# Redesigning a nanobody against a DUF4440 protein

The target is a DUF4440 domain-containing protein from Mammaliicoccus sciuri. Its modelled binding site is a largely hydrophobic surface formed by several strands and a neighbouring helix.

Target sequence: MDASNRKDKSFILNLLDEDFKEIGKSGRMIYKRDIEEGTLHTFDYEISDFIVEKIQKGIVLTTYELINKTDHITTKRSTLWIRKQSEWKMRFHQGTTVKK

Starting nanobody: QVQLQESGGGLVQAGGSLRLSCTTSGFTEILDAVSWFRQAPGEEREFVGAIRTSDGSTDYADSVKGRFTISRDNAKNTFYLQMNSLKTEDTAVYYCAARFPGFTNTPNPNLYPYWGQGTQVTVSS

The two are predicted to dock like this:
């Protein structure tokens, strides 16, 4: 793992709330500890249709389209953000594959 | 949503200085970085530099290091590009763009969902 990959994992982990969870492609739940123990891969991405919705003070929903330019797979993504101690933390994430 | 507006472009002689402004509005609290890009006619957008909103750290393209400085006004959601020692090859439309957290490839314009309309900078010899 090169230096940029190590910085990427540490950066992403700092964004995750301790109670973070994600629904993976297979329907499996992925928790923060799974990301700490696993390997993060980085790909060439493009995002579009990014929408920010303030649900209430300290709670934000973001939705966007993500194109993985390496494998040409497009997903729609949702992220729930919560504010703790003047920082925004990712509380929930899910991607759904867009089929043609 | 997030809106960005550049200002401060114009005509300047080589060796001169110019300061661009990027005013952000809308829901900006969650932004991860604000970056400047530029595009000359017939060319792809080129990364100029970025400032991370969390700690104020900056990163610059090699072609502008030592000449350009990015800063932020703490009170106003305004970001500045100070351009010194301008060269004719700095002539371009300059854009500011904003990114949300979750991505680390700062020079990649495809990761920036919000863009201003651009401001023209023309450096004459």
């Amino acid at each position: 793992m090169d230096a940029s990959n190590r910085k990427d994992k540490s950066f992403i982990l700092n964004l995750l709330d301790e109670d973070f969870k994600e629904i993976g492609k297979s329907g499996r739940m992925i928790y923060k500890r799974d990301i700490e123990e696993g390997t993060l891969h980085t790909f060439d991405y493009e995002i579009s249709d990014f929408i920010v919705e303030k649900i209430q003070k300290g709670i934000v929903l973001t939705t966007y389209e993500l194109i993985n330019k390496t494998d040409h797979i497009t997903t729609k993504r949702s992220t729930l953000w919560i504010r703790k101690q003047s920082e925004w933390k990712m509380r929930f994430h899910q991607g759904t594959t867009v089929k043609k | 949503q997030v809106q960005l507006q550049e200002s401060g472009g114009g005509l300047v002689q080589a060796g001169g200085s110019l300061r661009l402004s990027c005013t952000t509005s809308g829901f900006t609290e969650i932004l991860d970085a604000v970056s400047w890009f530029r595009q000359a006619p017939g060319e792809e957008r080129e990364f100029v530099g970025a400032i991370r909103t969390s700690d104020g750290s900056t990163d610059y393209a090699d072609s502008v290091k030592g000449r350009f400085t990015i800063s932020r006004d703490n009170a106003k959601n305004t970001f500045y590009l100070q351009m010194n020692s301008l060269k004719t090859e700095d002539t371009a439309v300059y854009y500011c763009a904003a990114r949300f957290p979750g991505f680390t490839n700062t020079p990649n314009p495809n990761l920036y969902p919000y863009w201003g309309q651009g401001t023209q900078v023309t450096v004459s010899s």

Numbering is sequential along each chain and follows no antibody scheme. Initially, the nanobody's CDR1 loop rests on target V52, V60, W81 and W88, while CDR3 stretches from the target's helical F11 and L15 to its strand residues Y45, I47, F50 and Y64.

All structures and binding changes here are computational predictions, not experimental observations. Each variant is made from the best design so far, called the baseline, and substituted positions always belong to the binder.

## 1. Positions 32 and 111

With D to V at position 32 in CDR1 and L to F at position 111 in CDR3, predicted affinity goes down. The new ring rests on target Y45, as leucine does, while position 32 loses a faint contact with target F11. Packing on target L15 and L66 also disappears, which may outweigh the contacts gained elsewhere. The starting design remains the baseline.

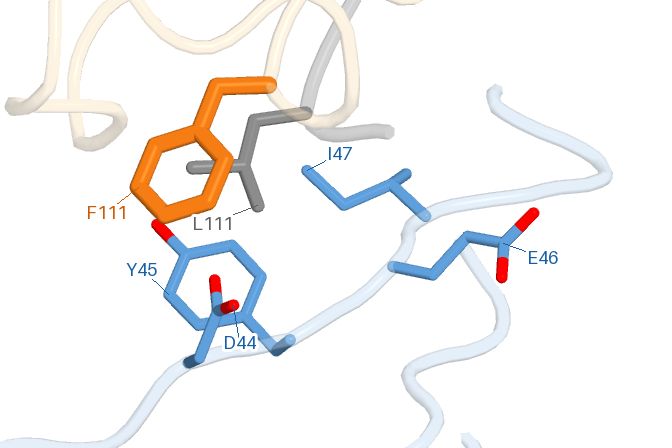
L to F at position 111, with the old side chain gray, the new one orange, and target D44, Y45, E46 and I47 blue. Only one of the repeated predictions is pictured each time, with dashes for its possible hydrogen bonds; a bond that most other predictions lack is treated as absent in the text.

## 2. Positions 32 and 101

Introduced into the baseline, D to E at position 32 and P to G at position 101 in CDR3 produce no net change in predicted binding. Glutamate only grazes target L15, and glycine gives up proline's packing on target L15 and W81. New contacts, including binder R52 against target F11, may compensate. Neither substitution is kept.

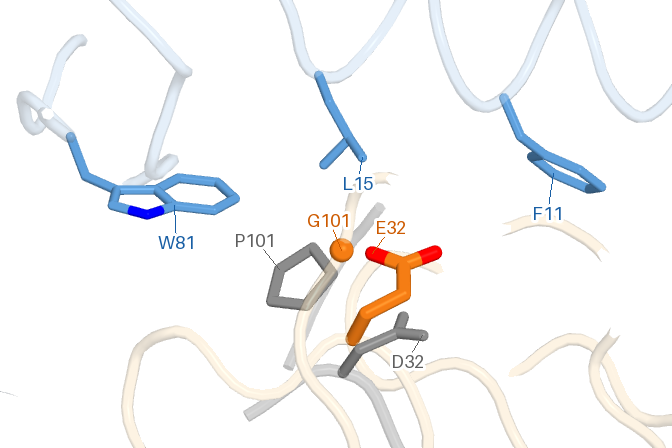
P to G at position 101 and D to E at position 32, with target F11, L15 and W81.

## 3. Positions 30, 101, 102 and 110

Swapping in I to V at position 30, P to N at 101, G to R at 102 and N to H at 110 severely impairs predicted binding. Arginine forms a salt bridge with target E22 but approaches the like-charged target R77. Positions 30 and 101 both stop packing on target W81, so repulsion and lost hydrophobic contact may each contribute.

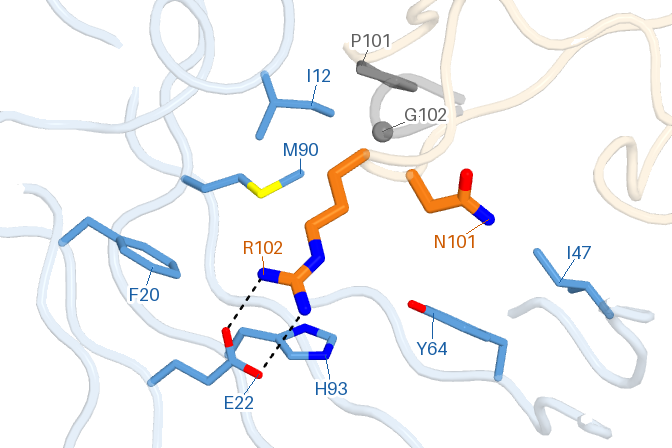
G to R at position 102 and P to N at position 101, with target residues including I12, E22, Y64 and M90.

## 4. Positions 102 and 104

For the variant with G to L at position 102 and T to F at position 104, both in CDR3, predicted affinity falls. Leucine reaches target Y64 and M90, and phenylalanine adds target I12 but cannot make threonine's hydrogen bond to target D8. The extra packing may not repay the loss of that bond or of glycine's backbone freedom.

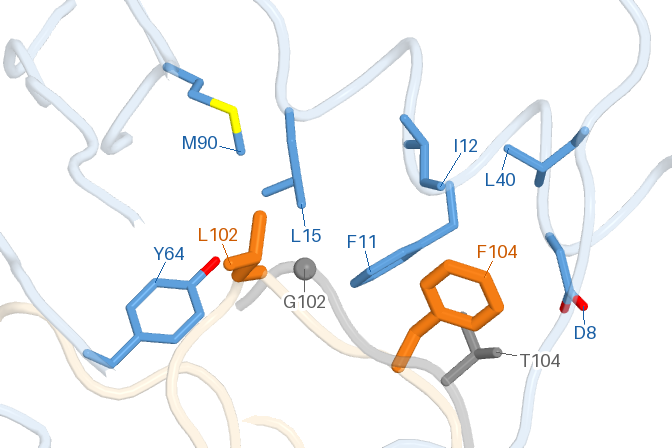
T to F at position 104 and G to L at position 102, with target residues including D8, I12, Y64 and M90.

## 5. Positions 27, 30, 52 and 101

Together, F to W at position 27, I to Y at 30, R to V at 52 and P to W at 101 produce a large loss in computed binding. Position 27 leaves target V52, V60 and W88 for K54, and the new tyrosine occupies that patch. Binder E29 loses its salt bridge to target R83, suggesting that the added bulk displaces CDR1.

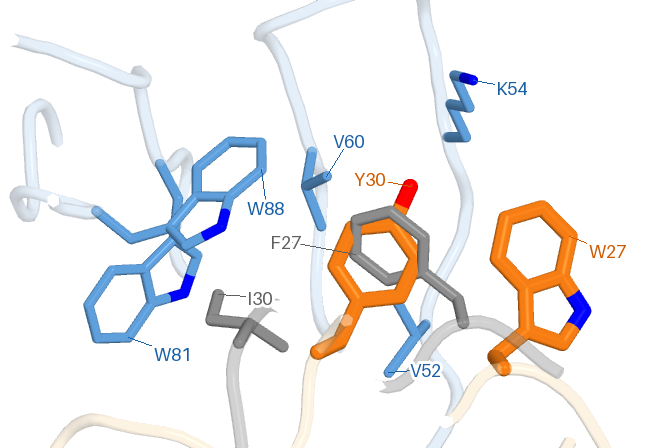
I to Y at position 30 and F to W at position 27, with target V52, K54, V60, W81 and W88.

## 6. Positions 101 and 104

Swapped into the baseline, P to M at position 101 and T to M at position 104 impair modelled binding. Position 101 trades target L15 for W88, and position 104 loses its hydrogen bond to target D8. CDR1 also sheds contacts with target W81, R83 and W88, perhaps because binder M101 intrudes there.

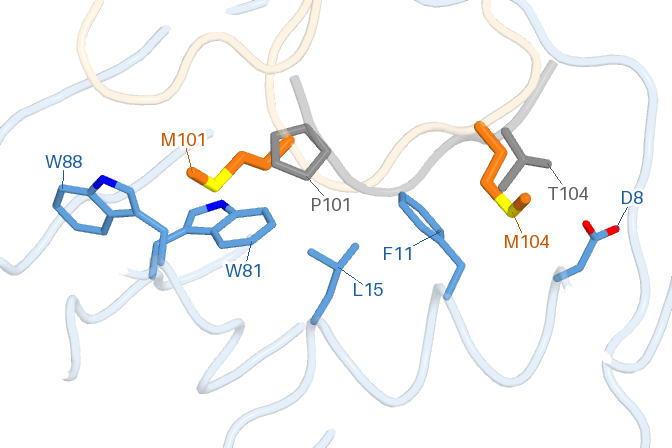
T to M at position 104 and P to M at position 101, with target D8, F11, L15, W81 and W88.

## 7. Positions 33 and 104

With A to V at position 33 in CDR1 and T to P at position 104, predicted affinity stays about the same. Position 33 makes no lasting contact either way. Proline still lies against target D8 and F11 without the hydrogen bond, suggesting that this bond is dispensable. The baseline is still the starting design.

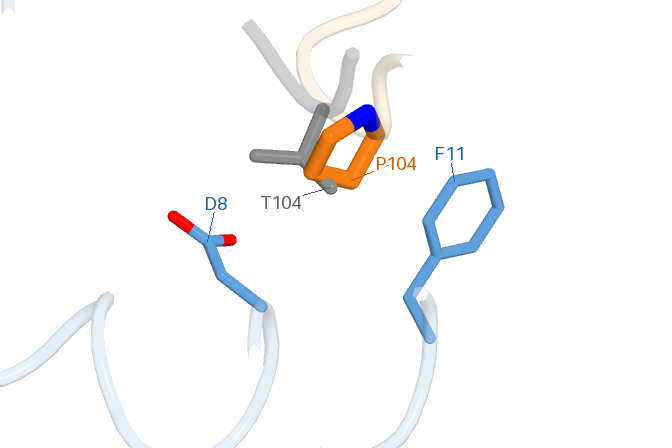
T to P at position 104, with target D8 and F11.

## 8. Positions 106 and 110

Introduced into CDR3, T to I at position 106 and N to G at position 110 produce a gain in predicted binding. Neither residue at 106 steadily touches the target. Glycine gives up packing on target E46 but retains the backbone hydrogen bond with target I47, and binder N108 gains a bond to the backbone of target Y45. Glycine may help the loop settle along this strand, although its effect cannot be separated from isoleucine's. Both enter the baseline.

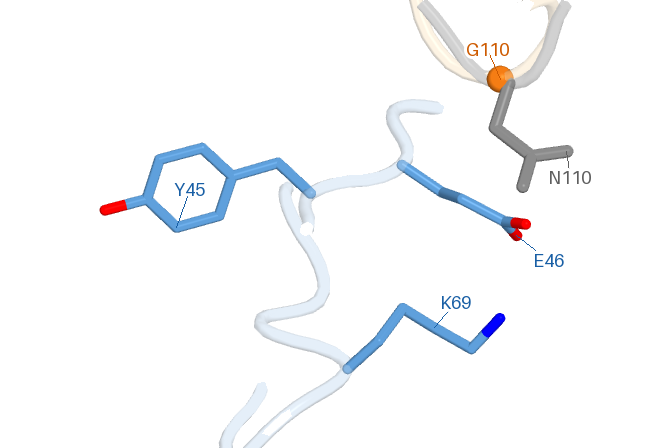
N to G at position 110, with target Y45, E46 and K69.

## 9. Positions 33 and 52

Swapping in A to V at position 33 and R to G at position 52 in CDR2 weakens predicted binding. Valine stays clear of the target, while glycine removes arginine's packing on target F11. Binder T104 regains contact with that ring, so the contacts offer only a partial explanation.

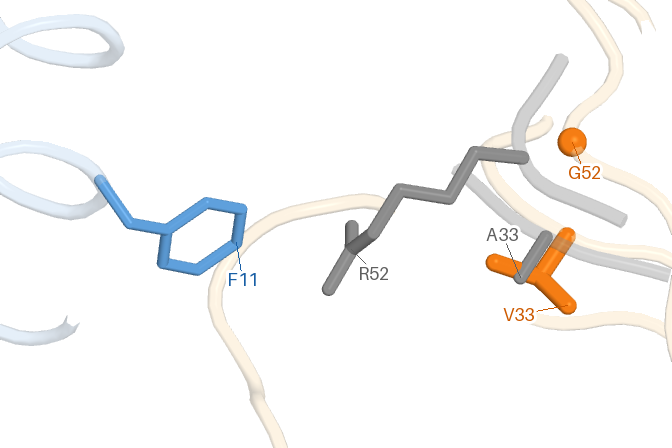
R to G at position 52 and A to V at position 33, with target F11.

## 10. Positions 102, 103, 108 and 111

With G to I at position 102, F to W at 103, N to H at 108 and L to V at 111, predicted affinity drops sharply. Isoleucine takes over target I47 and Y64, while tryptophan lies on another patch that includes target I12, F20 and H93. Position 108 loses its hydrogen bond to target Y45. The added bulk appears to force an unfavourable CDR3 arrangement.

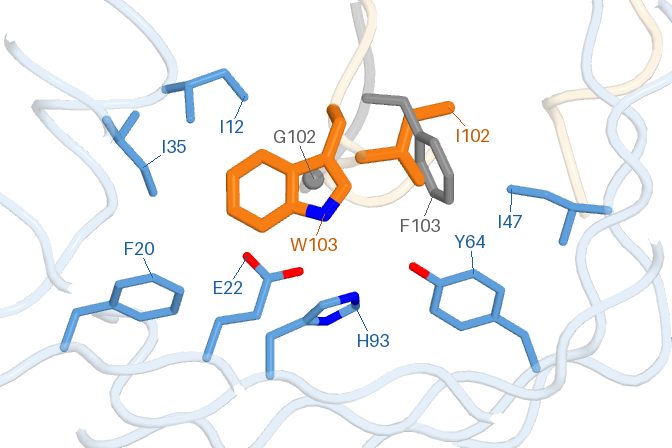
F to W at position 103 and G to I at position 102, with the old binder overlaid on the new pose near target I12, F20, I47, Y64 and H93.

## 11. Positions 33 and 99

Introduced into the baseline, A to V at position 33 and R to L at position 99 in CDR3 leave computed binding essentially unchanged. Consistent with this, neither position holds a steady target contact before or after. The pair is not adopted.

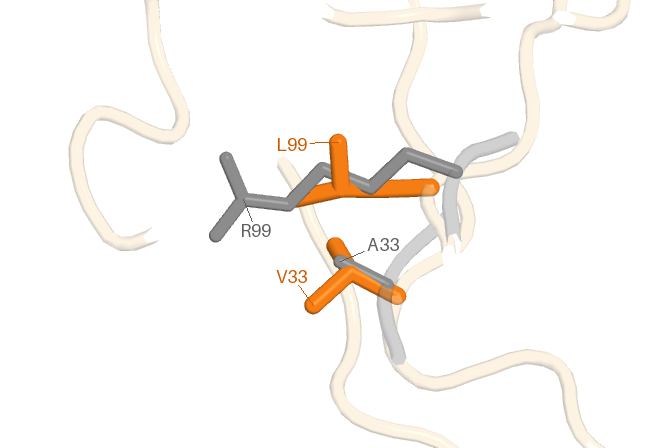
A to V at position 33 and R to L at position 99, with no target residue near enough to draw.

## 12. Positions 30 and 113

Swapping in I to Y at position 30 and P to W at position 113 in CDR3 greatly impairs predicted binding. Tyrosine exchanges target W81 for V60, which binder F27 no longer touches. Tryptophan leaves target I47 for S48 and D49 and bonds to the backbone of target F50. One or both rings may be too large for the original fit.

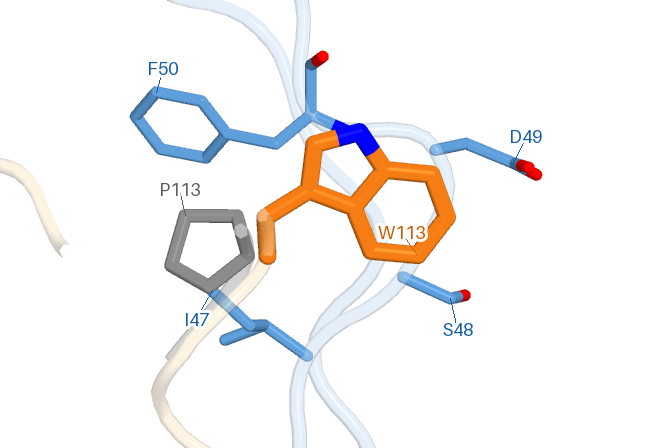
P to W at position 113, with target I47, S48, D49 and F50.

## 13. Positions 27 and 31

With F to V at position 27 and L to I at position 31, both in CDR1, predicted affinity goes up. Valine keeps target V52 and touches K54 instead of V60, while position 31 stays off the interface. New hydrogen bonds join the backbones of binder Q1 and target V52, and the backbone of binder E29 to target W88. The pair may let CDR1 seat better, and both are carried forward.

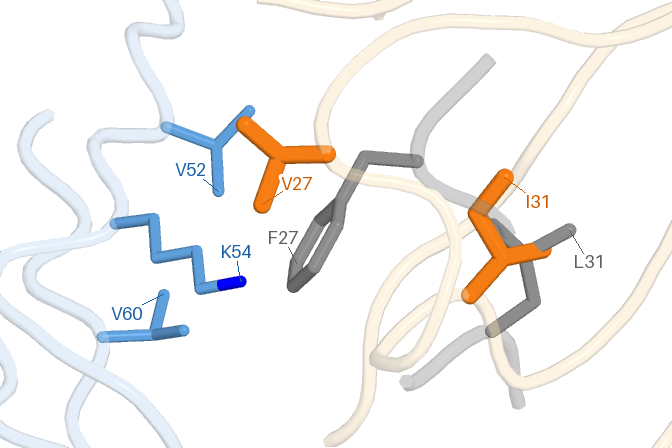
F to V at position 27 and L to I at position 31, with target V52, K54 and V60.

## 14. Positions 103 and 113

Introduced together, F to I at position 103 and P to G at position 113 produce a large loss in modelled binding. Phenylalanine nestles against target I47, Y64 and L66, whereas isoleucine merely brushes target F11. Glycine retains little of proline's contact with target I47 and F50. Lost hydrophobic packing is the likely cause.

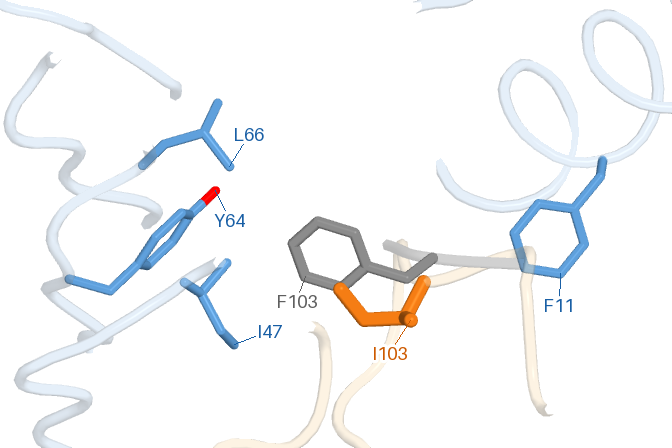
F to I at position 103, with target F11, I47, Y64 and L66.

## 15. Positions 52 and 104

Swapped into the baseline, R to G at position 52 and T to F at position 104 reduce predicted binding. Position 52 has no lasting contact to lose here. Phenylalanine extends the packing from target F11 to I12 and L15, while binder F103 loses target L66. These contacts do not clearly explain the decline.

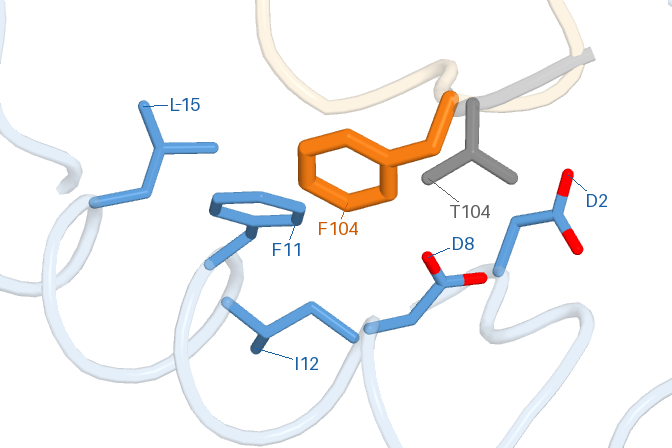
T to F at position 104, with target residues including F11, I12 and L15.

## 16. Positions 27 and 103

With V to P at position 27 and F to H at position 103, predicted affinity falls steeply. Proline loses target K54, and binder Q1 loses its backbone bond with target V52. Histidine keeps target I47 but not Y64 or L66, and its smaller, more polar ring probably suits this hydrophobic patch poorly.

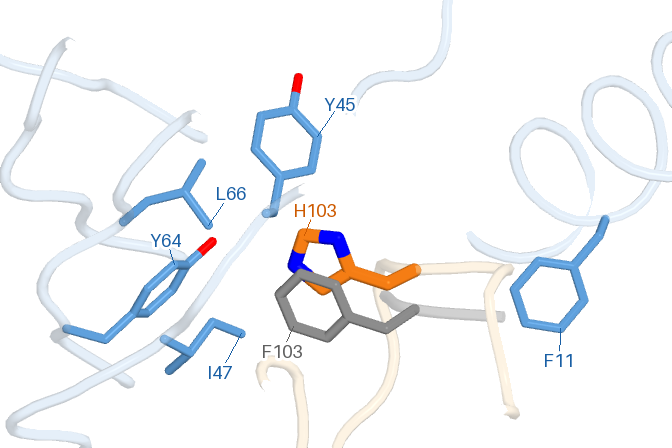
F to H at position 103, with target residues including I47, Y64 and L66.

## 17. Positions 102 and 114

Introduced into CDR3, G to A at position 102 and Y to R at position 114 produce a large predicted loss in binding. Alanine packs against target W81. Arginine preserves the hydrogen bond to the backbone of target F50 but loses the bond to V52 and tyrosine's packing on both. Either the missing ring or the loss of glycine could be responsible.

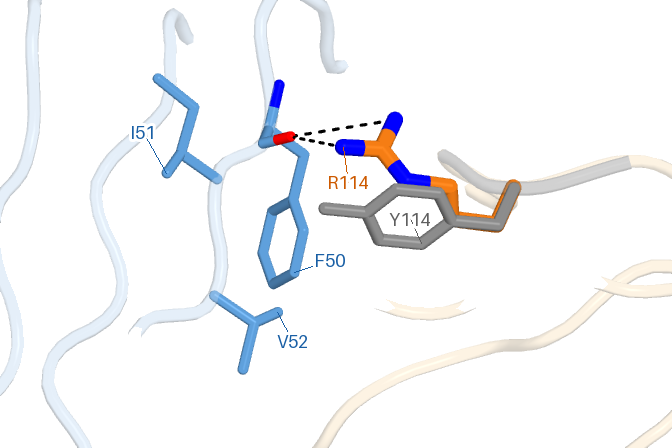
Y to R at position 114, with target F50, I51 and V52.

## 18. Positions 29, 104, 110 and 111

Swapping in E to F at position 29, T to E at 104, G to I at 110 and L to Y at 111 severely impairs computed binding. In the baseline, these positions supply a salt bridge to target R83, hydrogen bonds to W88 and I47, and packing on F11 and Y45. The variant cannot be placed reliably on the target, so no particular contact can be blamed.

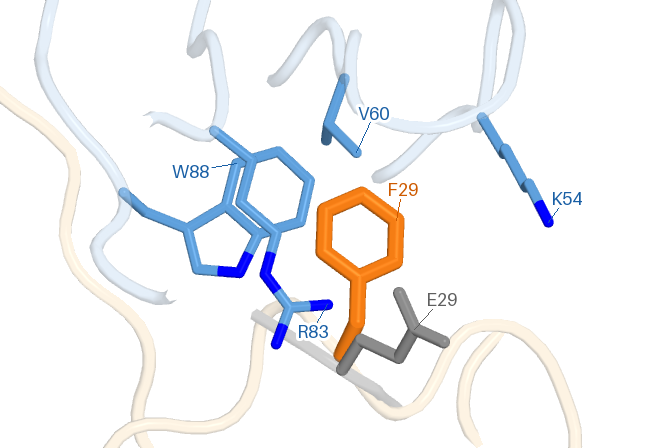
E to F at position 29, with the variant overlaid on the earlier design's pose near target K54, V60, R83 and W88.

## 19. Positions 33, 52, 99 and 104

With A to V at position 33, R to G at 52, R to L at 99 and T to F at 104, predicted affinity rises. Phenylalanine covers target R6, F11, I12 and L15, where threonine packs only on F11. The other substituted positions now lightly touch target M1 or R6. Binder D32 gains a salt bridge to target R6, and binder S57 and D59 meet target M1.

Removing the arginines may make room for the target's N-terminal segment and ease repulsion of its R6. Context matters, since adding the previously neutral pair from variant 11 turns the predicted loss of variant 15 into a gain. All four substitutions are kept.

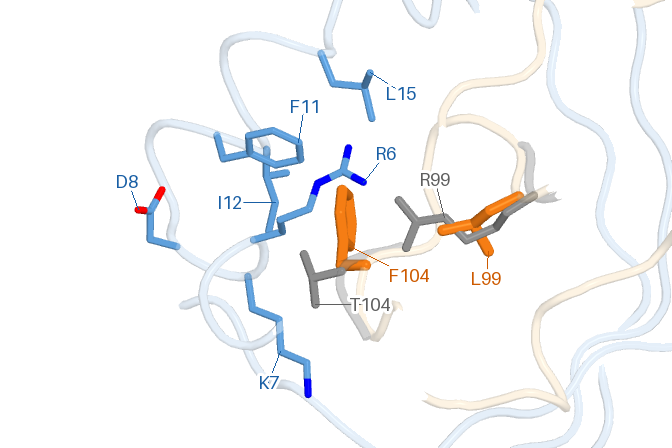
T to F at position 104 and R to L at position 99, with target residues including R6, F11, I12 and L15.

## The resulting design

Variant 19 is the best overall, with a confidently modelled interface and far better predicted binding than the start. It combines the substitutions of variants 8, 13 and 19.

Final nanobody: QVQLQESGGGLVQAGGSLRLSCTTSGVTEIIDVVSWFRQAPGEEREFVGAIGTSDGSTDYADSVKGRFTISRDNAKNTFYLQMNSLKTEDTAVYYCAALFPGFFNIPNPGLYPYWGQGTQVTVSS

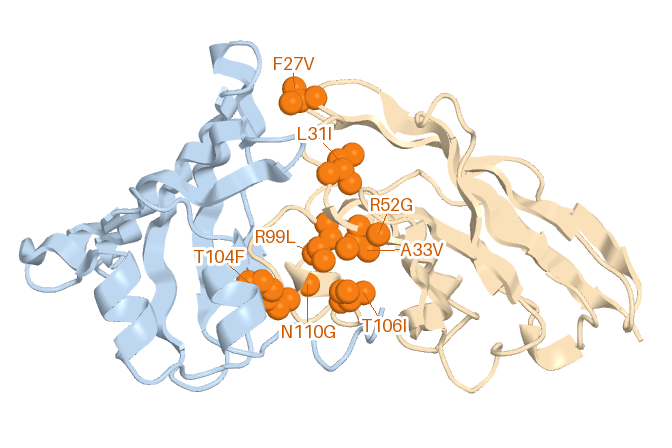
The final complex, with the target pale blue, the binder pale orange and side chains that differ from the start as orange spheres.

## What this target wants from a binder

The predictions favour hydrophobic coverage of the target's strands. Binder F103 supplies a phenyl ring for target I47 and Y64, and binder F100 and Y114 supply aromatic packing for target F50 and V52. Compact nonpolar side chains complete the fit, with binder P113 on target I47 and F50, and binder I30 on target W81 and W88. Hydrogen bonds from binder Q1, N108, G110 and Y114 secure the target's backbone.

The favoured design also has valine at 27 and glycine at 110. Phenylalanine at 104 covers the target's helix and acidic D32 pairs with target R6, but that arrangement improves predicted binding only in the variant that also carries V33, G52 and L99.

The predictions argue against replacing binder I30, F103, P113 or Y114, adding any of the tested side chains at G102, or crowding CDR1 with larger rings. Because every variant changes several positions, these preferences are inferences from combinations.